The starting design is a 64-residue minibinder with two helices, both lying against a winged helix-turn-helix transcriptional regulator from Heliorestis.

Target sequence: MIETKQQEDLSFWVELFKVLSDKSRLTILALLMNKPLCVCEIVNYLGMTQPAVSQHLRRLKAVDLVKERKEGQWVVYRAHQEKIACLQQAYGRLFQFGAKEIEKVEMLRPLSTE

Starting binder: SDDDDSDSLSPRRAYGLVIFMHAAAPFLRFLNRGKNGGRDEKQIEELLELLKAASEFLKEILKD

Co-folded model of the target and the binder:
């Protein structure tokens, strides 16, 4: 039970980091943290094609970091504030658990470059 | 027994947790701040490199 919960938390963060390991997607997230934007505004800011921006937004939406809302004929995207708050709480739980487990692994070799 | 039952992570997953904590704190600070000194390309580039390294390393650790 506890093992499954810890694995789910870590697997979620791996997927999140994987989605954010793209300069364009991380930049789009930064823009949306500041204000809601439609696709055309993001296209203009980044100088990318609309299909590329739409694909990045799909990836961000898939990990629940952005939300969309129709406003008339426009689709407006924004950062998912509730998800961000949940991420901070999840980090806190993993940090407390990890600090306890790291004490157990103090006998292991430190991080190294391989 | 349950005495040997584990809250404990494997050494590989514990290492992954360390890397996660090193990458996640700056990322959460970035998210919480909504940062915008106008141009934050340098911060984005630094965070990108952290996230790339963490994602790549964690994928290897969690393969098992």
């Amino acid at each position: 039970m506890i093992e499954t919960k810890q694995q789910e938390d870590l697997s979620f963060w791996v997927e999140l980091f994987k989605v954010l390991s793209d300069k364009s997607r991380l930049t789009i997230l930064a823009l949306l943290m500041n204000k809601p934007l439609c696709v055309c505004e993001i296209v203009n800011y980044l100088g990318m094609t609309q299909p590329a921006v739409s694909q990045h937004l799909r990836r961000l939406k898939a990990v629940d970091l952005v939300k969309e809302r129709k406003e008339g004929q426009w689709v407006v995207y924004r950062a998912h504030q509730e998800k961000i708050a949940c991420l901070q709480q999840a980090y806190g739980r993993l940090f407390q658990f990890g600090a306890k487990e790291i004490e157990k692994v103090e006998m292991l070799r430190p991080l190294s470059t391989e | 027994s349950d005495d040997d039952d584990s809250d404990s992570l494997s050494p590989r997953r514990a290492y992954g947790l360390v890397i996660f904590m090193h990458a996640a704190a700056p990322f959460l600070r970035f998210l919480n701040r909504g940062k915008n000194g106008g141009r934050d390309e340098k911060q984005i580039e630094e965070l990108l490199e952290l996230l790339k390294a963490a994602s790549e390393f964690l994928k290897e650790i969690l393969k098992d």

Helix 1 of the binder spreads hydrophobic side chains over the target's L10, W13, F17 and the stretch from I84 to I102. Helix 2 runs along the target from L26 to L10, with a salt bridge from the binder's E45 to the target's K23. All structures and binding outcomes here are computer predictions, and none has been measured. Each step mutates the working design, meaning the best binder so far, and is judged against it.

We begin with S8→K, at a loop serine that only grazes the target's E101 and K104. The mutation leaves the predicted hold on the target about as it was. The lysine finds no lasting partner, even with a glutamate nearby, and S8 stays.

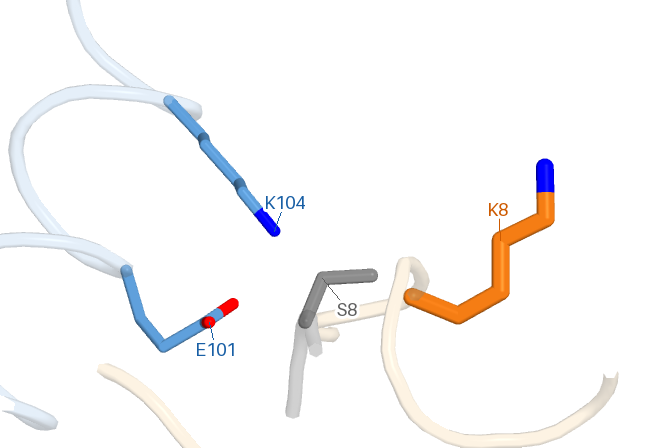
S8→K near the target's E101 and K104, with the old side chain gray, the new one orange and target residues blue. Only one of the repeated predictions is pictured each time, with dashes for its possible hydrogen bonds; the discussion ignores those that don't recur across predictions.

L51→W alters a helix 2 leucine that rests on the target's F17, L20 and L26 and makes a backbone hydrogen bond to S21. The computed verdict is strongly destabilizing for binding. The variant cannot be placed reliably, probably because the large indole does not fit the space leucine fills. We keep L51.

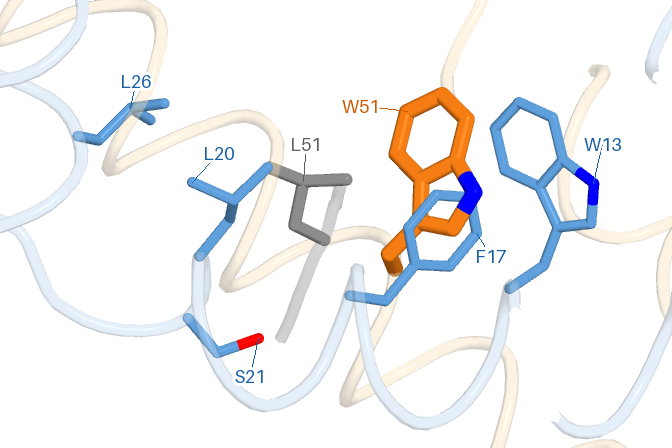
L51→W laid onto the earlier pose, among the target's W13, F17, L20, S21 and L26.

Next, I19→K, A23→T and F27→Y come together in helix 1. I19 has no regular partner, A23 meets the target's F17, and F27 sits against its W13, L16 and L20. Predicted binding strength is far lower than for the working design, and no dependable pose emerges. Burying hydroxyl groups in a hydrophobic patch may be costly, but we cannot assign blame to one mutation. All three are dropped.

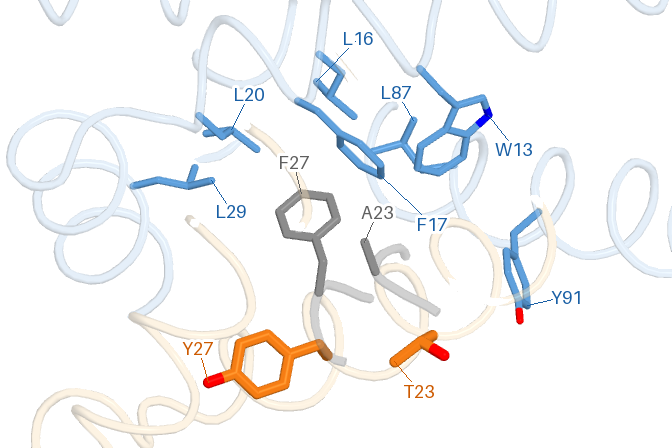
F27→Y and A23→T laid onto the earlier pose, near target residues including W13, L16, F17 and L20.

A14→G removes a helix 1 methyl group that brushes the target's V105. The binder bearing it is expected to engage the target less tightly, and its placement becomes uncertain. So faint a contact hardly explains this, though glycine may loosen the helix. Alanine remains.

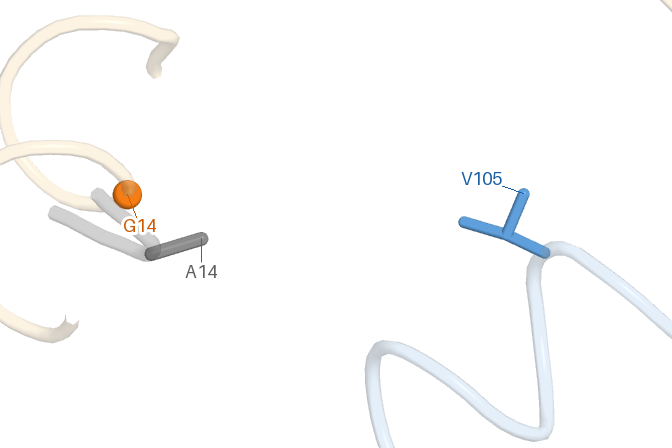
A14→G beside the target's V105.

N32→T changes a helix 1 asparagine at the edge of the target's Q88. The modelled hold is essentially unchanged. Threonine settles against Q88, while the binder's K52 loses its backbone hydrogen bond to the target's S21. A new contact need not be a net gain, and N32 is retained.

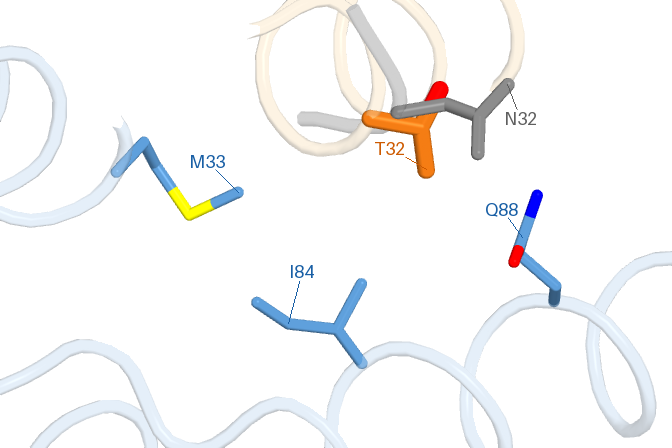
N32→T with the target's M33, I84 and Q88.

K59→Y replaces a helix 2 lysine that lightly touches the target's V14 and K18. This mutation is predicted to destabilize binding, and it gives no trustworthy pose. A rigid ring may be harder to accommodate at this edge than a flexible chain. K59 stays.

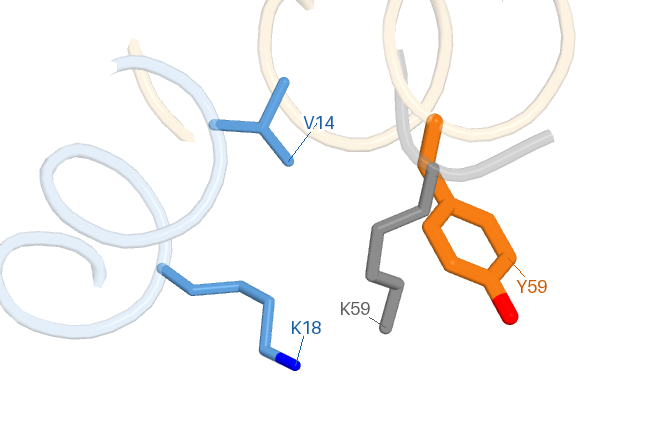
K59→Y next to the target's V14 and K18.

Now consider A54→I, where the helix 2 alanine lies against the target's F17. Computed binding strength falls below that of the working design, and the pose is unresolved. A bulky, branched side chain plausibly holds the helix away from the phenylalanine ring, so we do not take it forward.

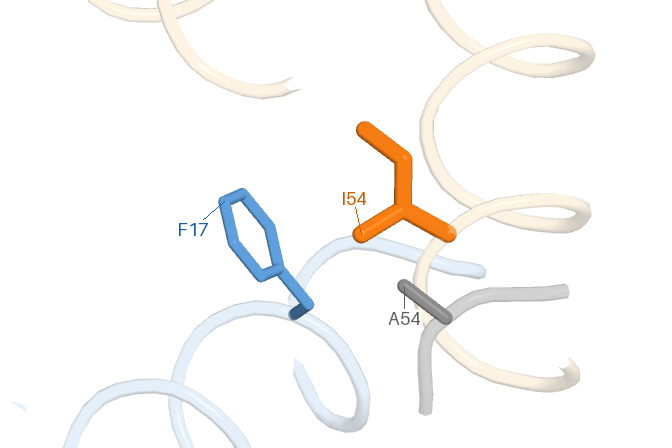
A54→I facing the target's F17.

The next step combines L9→R, A24→V and K52→E. The loop residue L9 contacts the target's F97 and E101, A24 in helix 1 meets W13 and Y91, and K52 in helix 2 touches S21, with a backbone hydrogen bond to it. The variant is predicted to engage the target less tightly and has no clear placement. Crowding between the aromatic rings, loss of the leucine's packing or the charge reversal could each contribute. None of the three is kept.

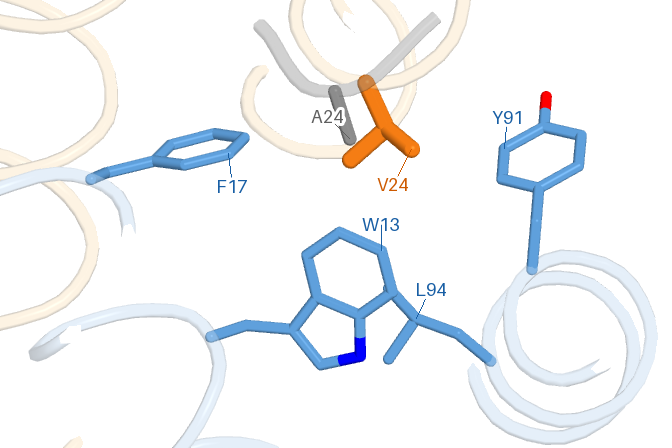
A24→V among the target's W13, F17, Y91 and L94.

K35→G acts in the loop between the binder's helices, where the lysine just reaches the target's N34. It leaves the predicted hold tighter. The glycine only skims the target's A30, but the binder's E41 now lies against the target's K23. Perhaps a more pliable turn helps helix 2 settle. G35 enters the working design.

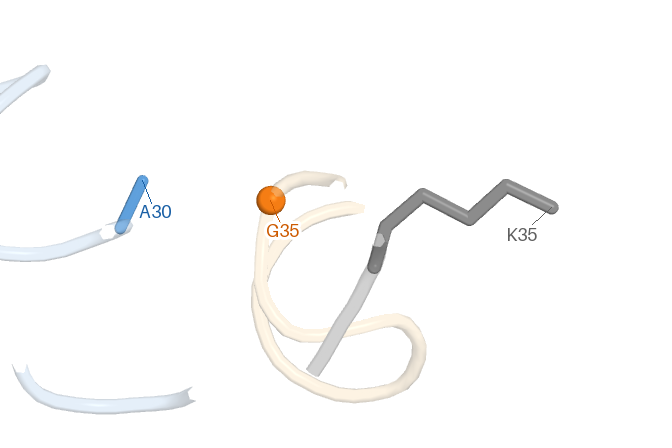
K35→G near the target's A30.

D7→A removes a charge from the binder's opening loop, at a position with no consistent target contact. The computed effect on binding is destabilizing. Alanine has no partner either. Elsewhere, the binder's F27 gains the target's F17 and its F20 loses the target's Y91. These contacts offer no clear explanation, and we retain D7.

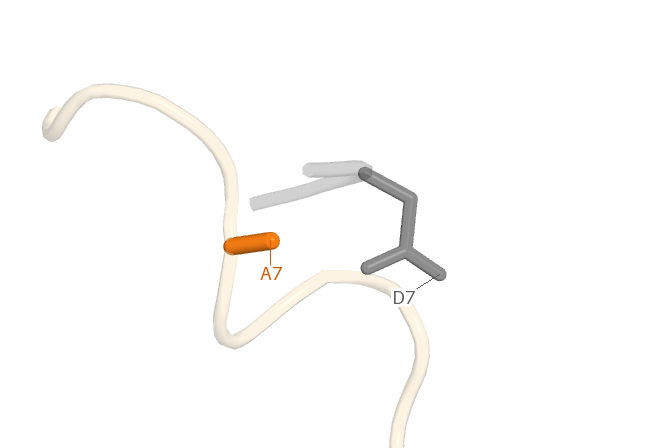
D7→A with the old binder laid onto the new pose and no target residue close enough to draw.

L62→G strips the side chain from a leucine at the end of helix 2 that covers the target's L10. Binding strength is predicted to be far lower, and the binder no longer docks convincingly. The leucine likely secures this end of the helix through hydrophobic contact, and it stays.

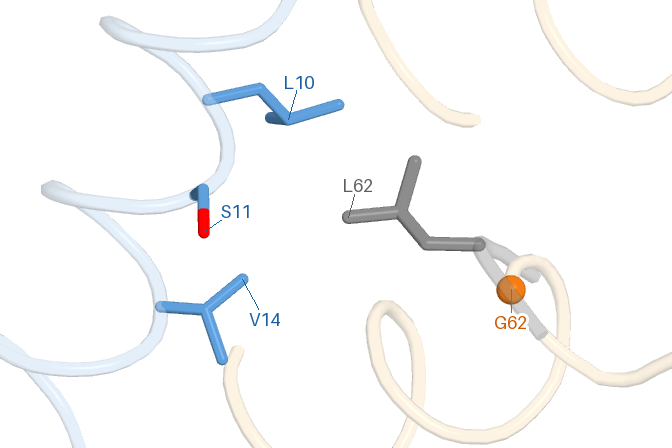
L62→G opposite the target's L10, S11 and V14.

L62→N gives that same leucine a polar replacement of similar size. This binder is modelled as engaging the target less tightly than the working design. Asparagine still reaches the target's L10, but other contacts shift: the binder's L17 trades the target's L10 for L94, and its L28 leaves L87. With the glycine result, this suggests that both bulk and hydrophobicity matter here. L62 is kept.

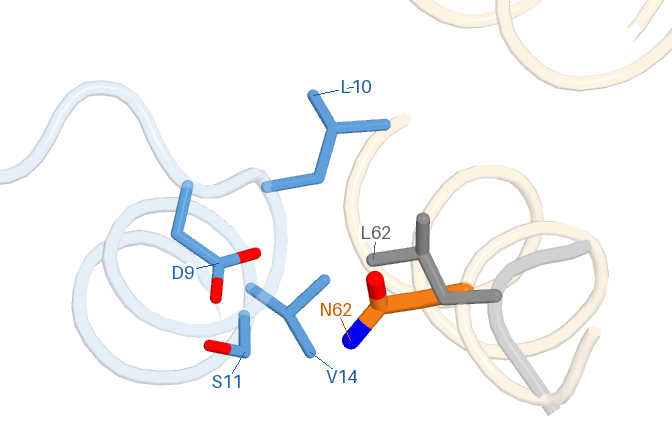
L62→N with the target's D9, L10, S11 and V14.

L48→V shortens a helix 2 leucine that lies over the target's S21, D22 and K23. The predicted hold becomes tighter. Valine keeps S21 and D22 and reaches L26, while the binder's I44 picks up K23, although some contacts elsewhere are lost. A compact hydrophobic group seems to fit better where the target's loop meets its next helix. We carry V48 forward.

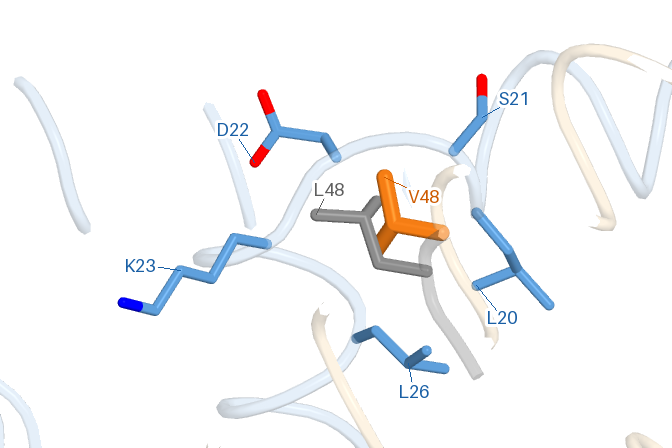
L48→V against the target's L20, S21, D22, K23 and L26.

V48→N then makes this position polar, replacing the valine that touches the target's S21, D22 and L26. The prediction is that binding is destabilized. Asparagine hydrogen-bonds to the backbone of D22 and contacts S21 and K23, but gives up L26. The new bond apparently does not repay the cost of tucking in an amide and losing hydrophobic contact. Valine stays.

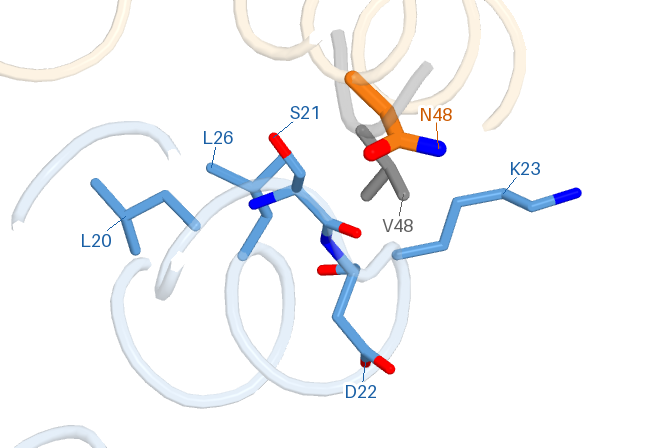
V48→N at the target's L20, S21, D22, K23 and L26.

G34→A adds a methyl group in the connecting loop, where glycine sits at the fringe of the target's A30 and M33. Computed binding strength is about level with the working design. Alanine makes fuller contact with both, but gains and losses elsewhere may offset this, including the loss of a backbone hydrogen bond from the binder's M21 to the target's Y91. G34 remains.

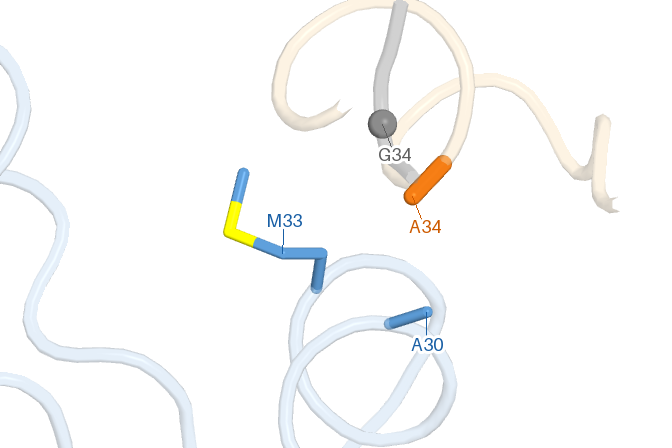
G34→A beside the target's A30 and M33.

R13→H replaces a helix 1 arginine that hydrogen-bonds to the target's Q7. The variant is expected to engage the target about as tightly as the working design does. Histidine makes no persistent contact, so that exposed hydrogen bond probably contributes little. We leave R13 in place.

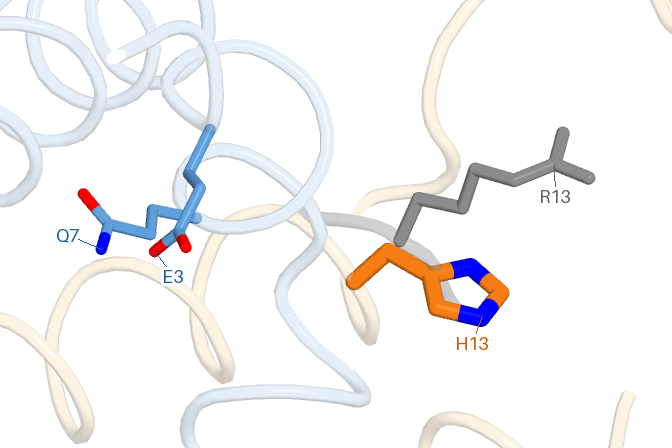
R13→H near the target's E3 and Q7.

Now take M21→L, A25→R and A54→G together. In helix 1, M21 lies against the target's Y91, F95 and G98, with a backbone hydrogen bond to Y91, and A25 grazes Y91. In helix 2, A54 rests on the target's F17. The set leaves the modelled hold tighter.

L21 keeps the hydrogen bond and exchanges G98 for L94. R25 only brushes Y91 and F95, and G54 draws back to a faint touch on F17. The binder's A14 and Y15 gain the target's I102, while its F20 loses the target's L10 and W13. Leucine may suit the hydrophobic patch, and glycine is consistent with limited room at position 54, but no mutation can be credited alone. All three join the working design.

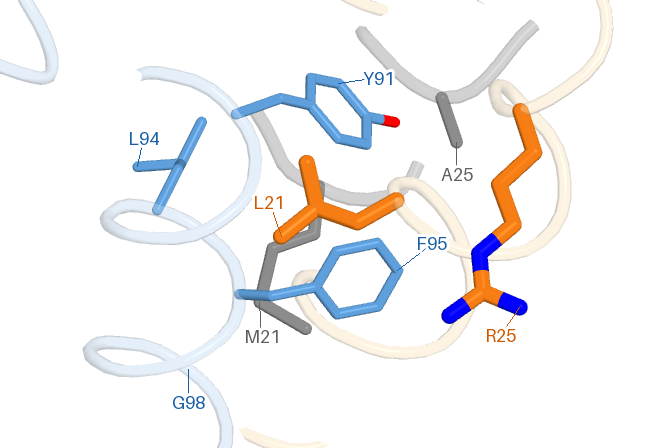
M21→L and A25→R by the target's Y91, L94, F95 and G98.

I44→V, K52→D and L58→A all fall in helix 2. I44 contacts the target's K23, L26 and T27, K52 now just skims S21, and L58 covers W13 and F17. Together they are predicted to be strongly destabilizing for binding, with no credible pose. Trimming two hydrophobic side chains could undermine the helix's grip, and an acid near the target's D22 might add repulsion. The causes cannot be separated, and the set is discarded.

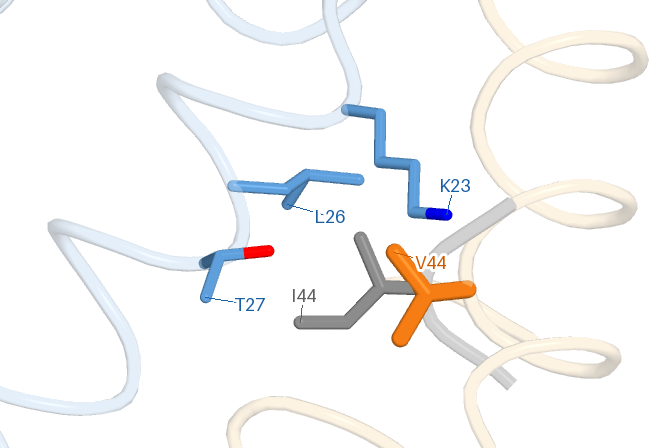
I44→V near the target's K23, L26 and T27.

L51→V shortens the leucine now seated on the target's F17, L20 and S21. Predicted binding strength is far lower than for the working design. Valine touches the same residues, but the binder's S55 loses its hydrogen bond to the backbone of the target's V14, and its A14 leaves I102. Since tryptophan also fares badly, the site appears to need leucine's size and shape. L51 stays.

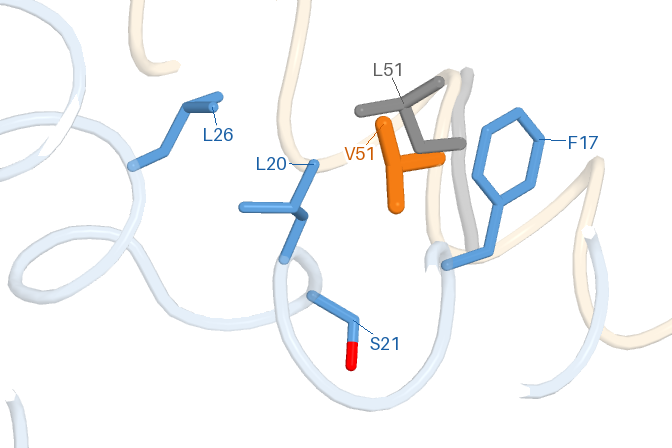
L51→V among the target's F17, L20, S21 and L26.

The best design overall carries M21→L, A25→R, K35→G, L48→V and A54→G. It is predicted to bind far better than the starting design, and its interface is modelled with confidence.

Final binder: SDDDDSDSLSPRRAYGLVIFLHAARPFLRFLNRGGNGGRDEKQIEELVELLKAGSEFLKEILKD

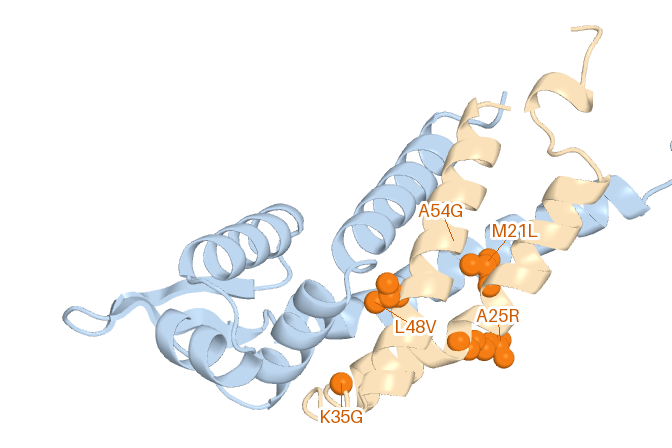
The final complex, with the target pale blue, the binder pale orange and the side chains that differ from the start as orange spheres.

For this target, the predictions favor closely fitted hydrophobic side chains, and the clearest evidence comes from helix 2. They favor leucine at binder position 51 against the target's F17 and L20, leucine at 62 over L10, and a compact valine at 48 beside S21, D22 and L26. Position 54, facing F17, seems best kept small. The binder's I44 and L58 extend this surface, and its E45 pairs with the target's K23, though none of these is tested alone.

On helix 1, the favored design sets L21 against the target's Y91, L94 and F95, F20 and F27 against F17, and A14, Y15 and V18 against I102. These are features of the modelled interface, and of them only A14 is tested alone, where alanine is preferred to glycine. In the connecting loop, glycine is favored over lysine at position 35, while positions 8, 13, 32 and 34 tolerate the substitutions tried.

The predictions argue against resizing L51, adding bulk at 54, placing tyrosine at 59, putting asparagine at 48 or 62, or stripping the side chain from 62. They also favor keeping D7, despite its lack of a target partner. Here a well-fitted hydrophobic contact appears to be worth more than an added hydrogen bond.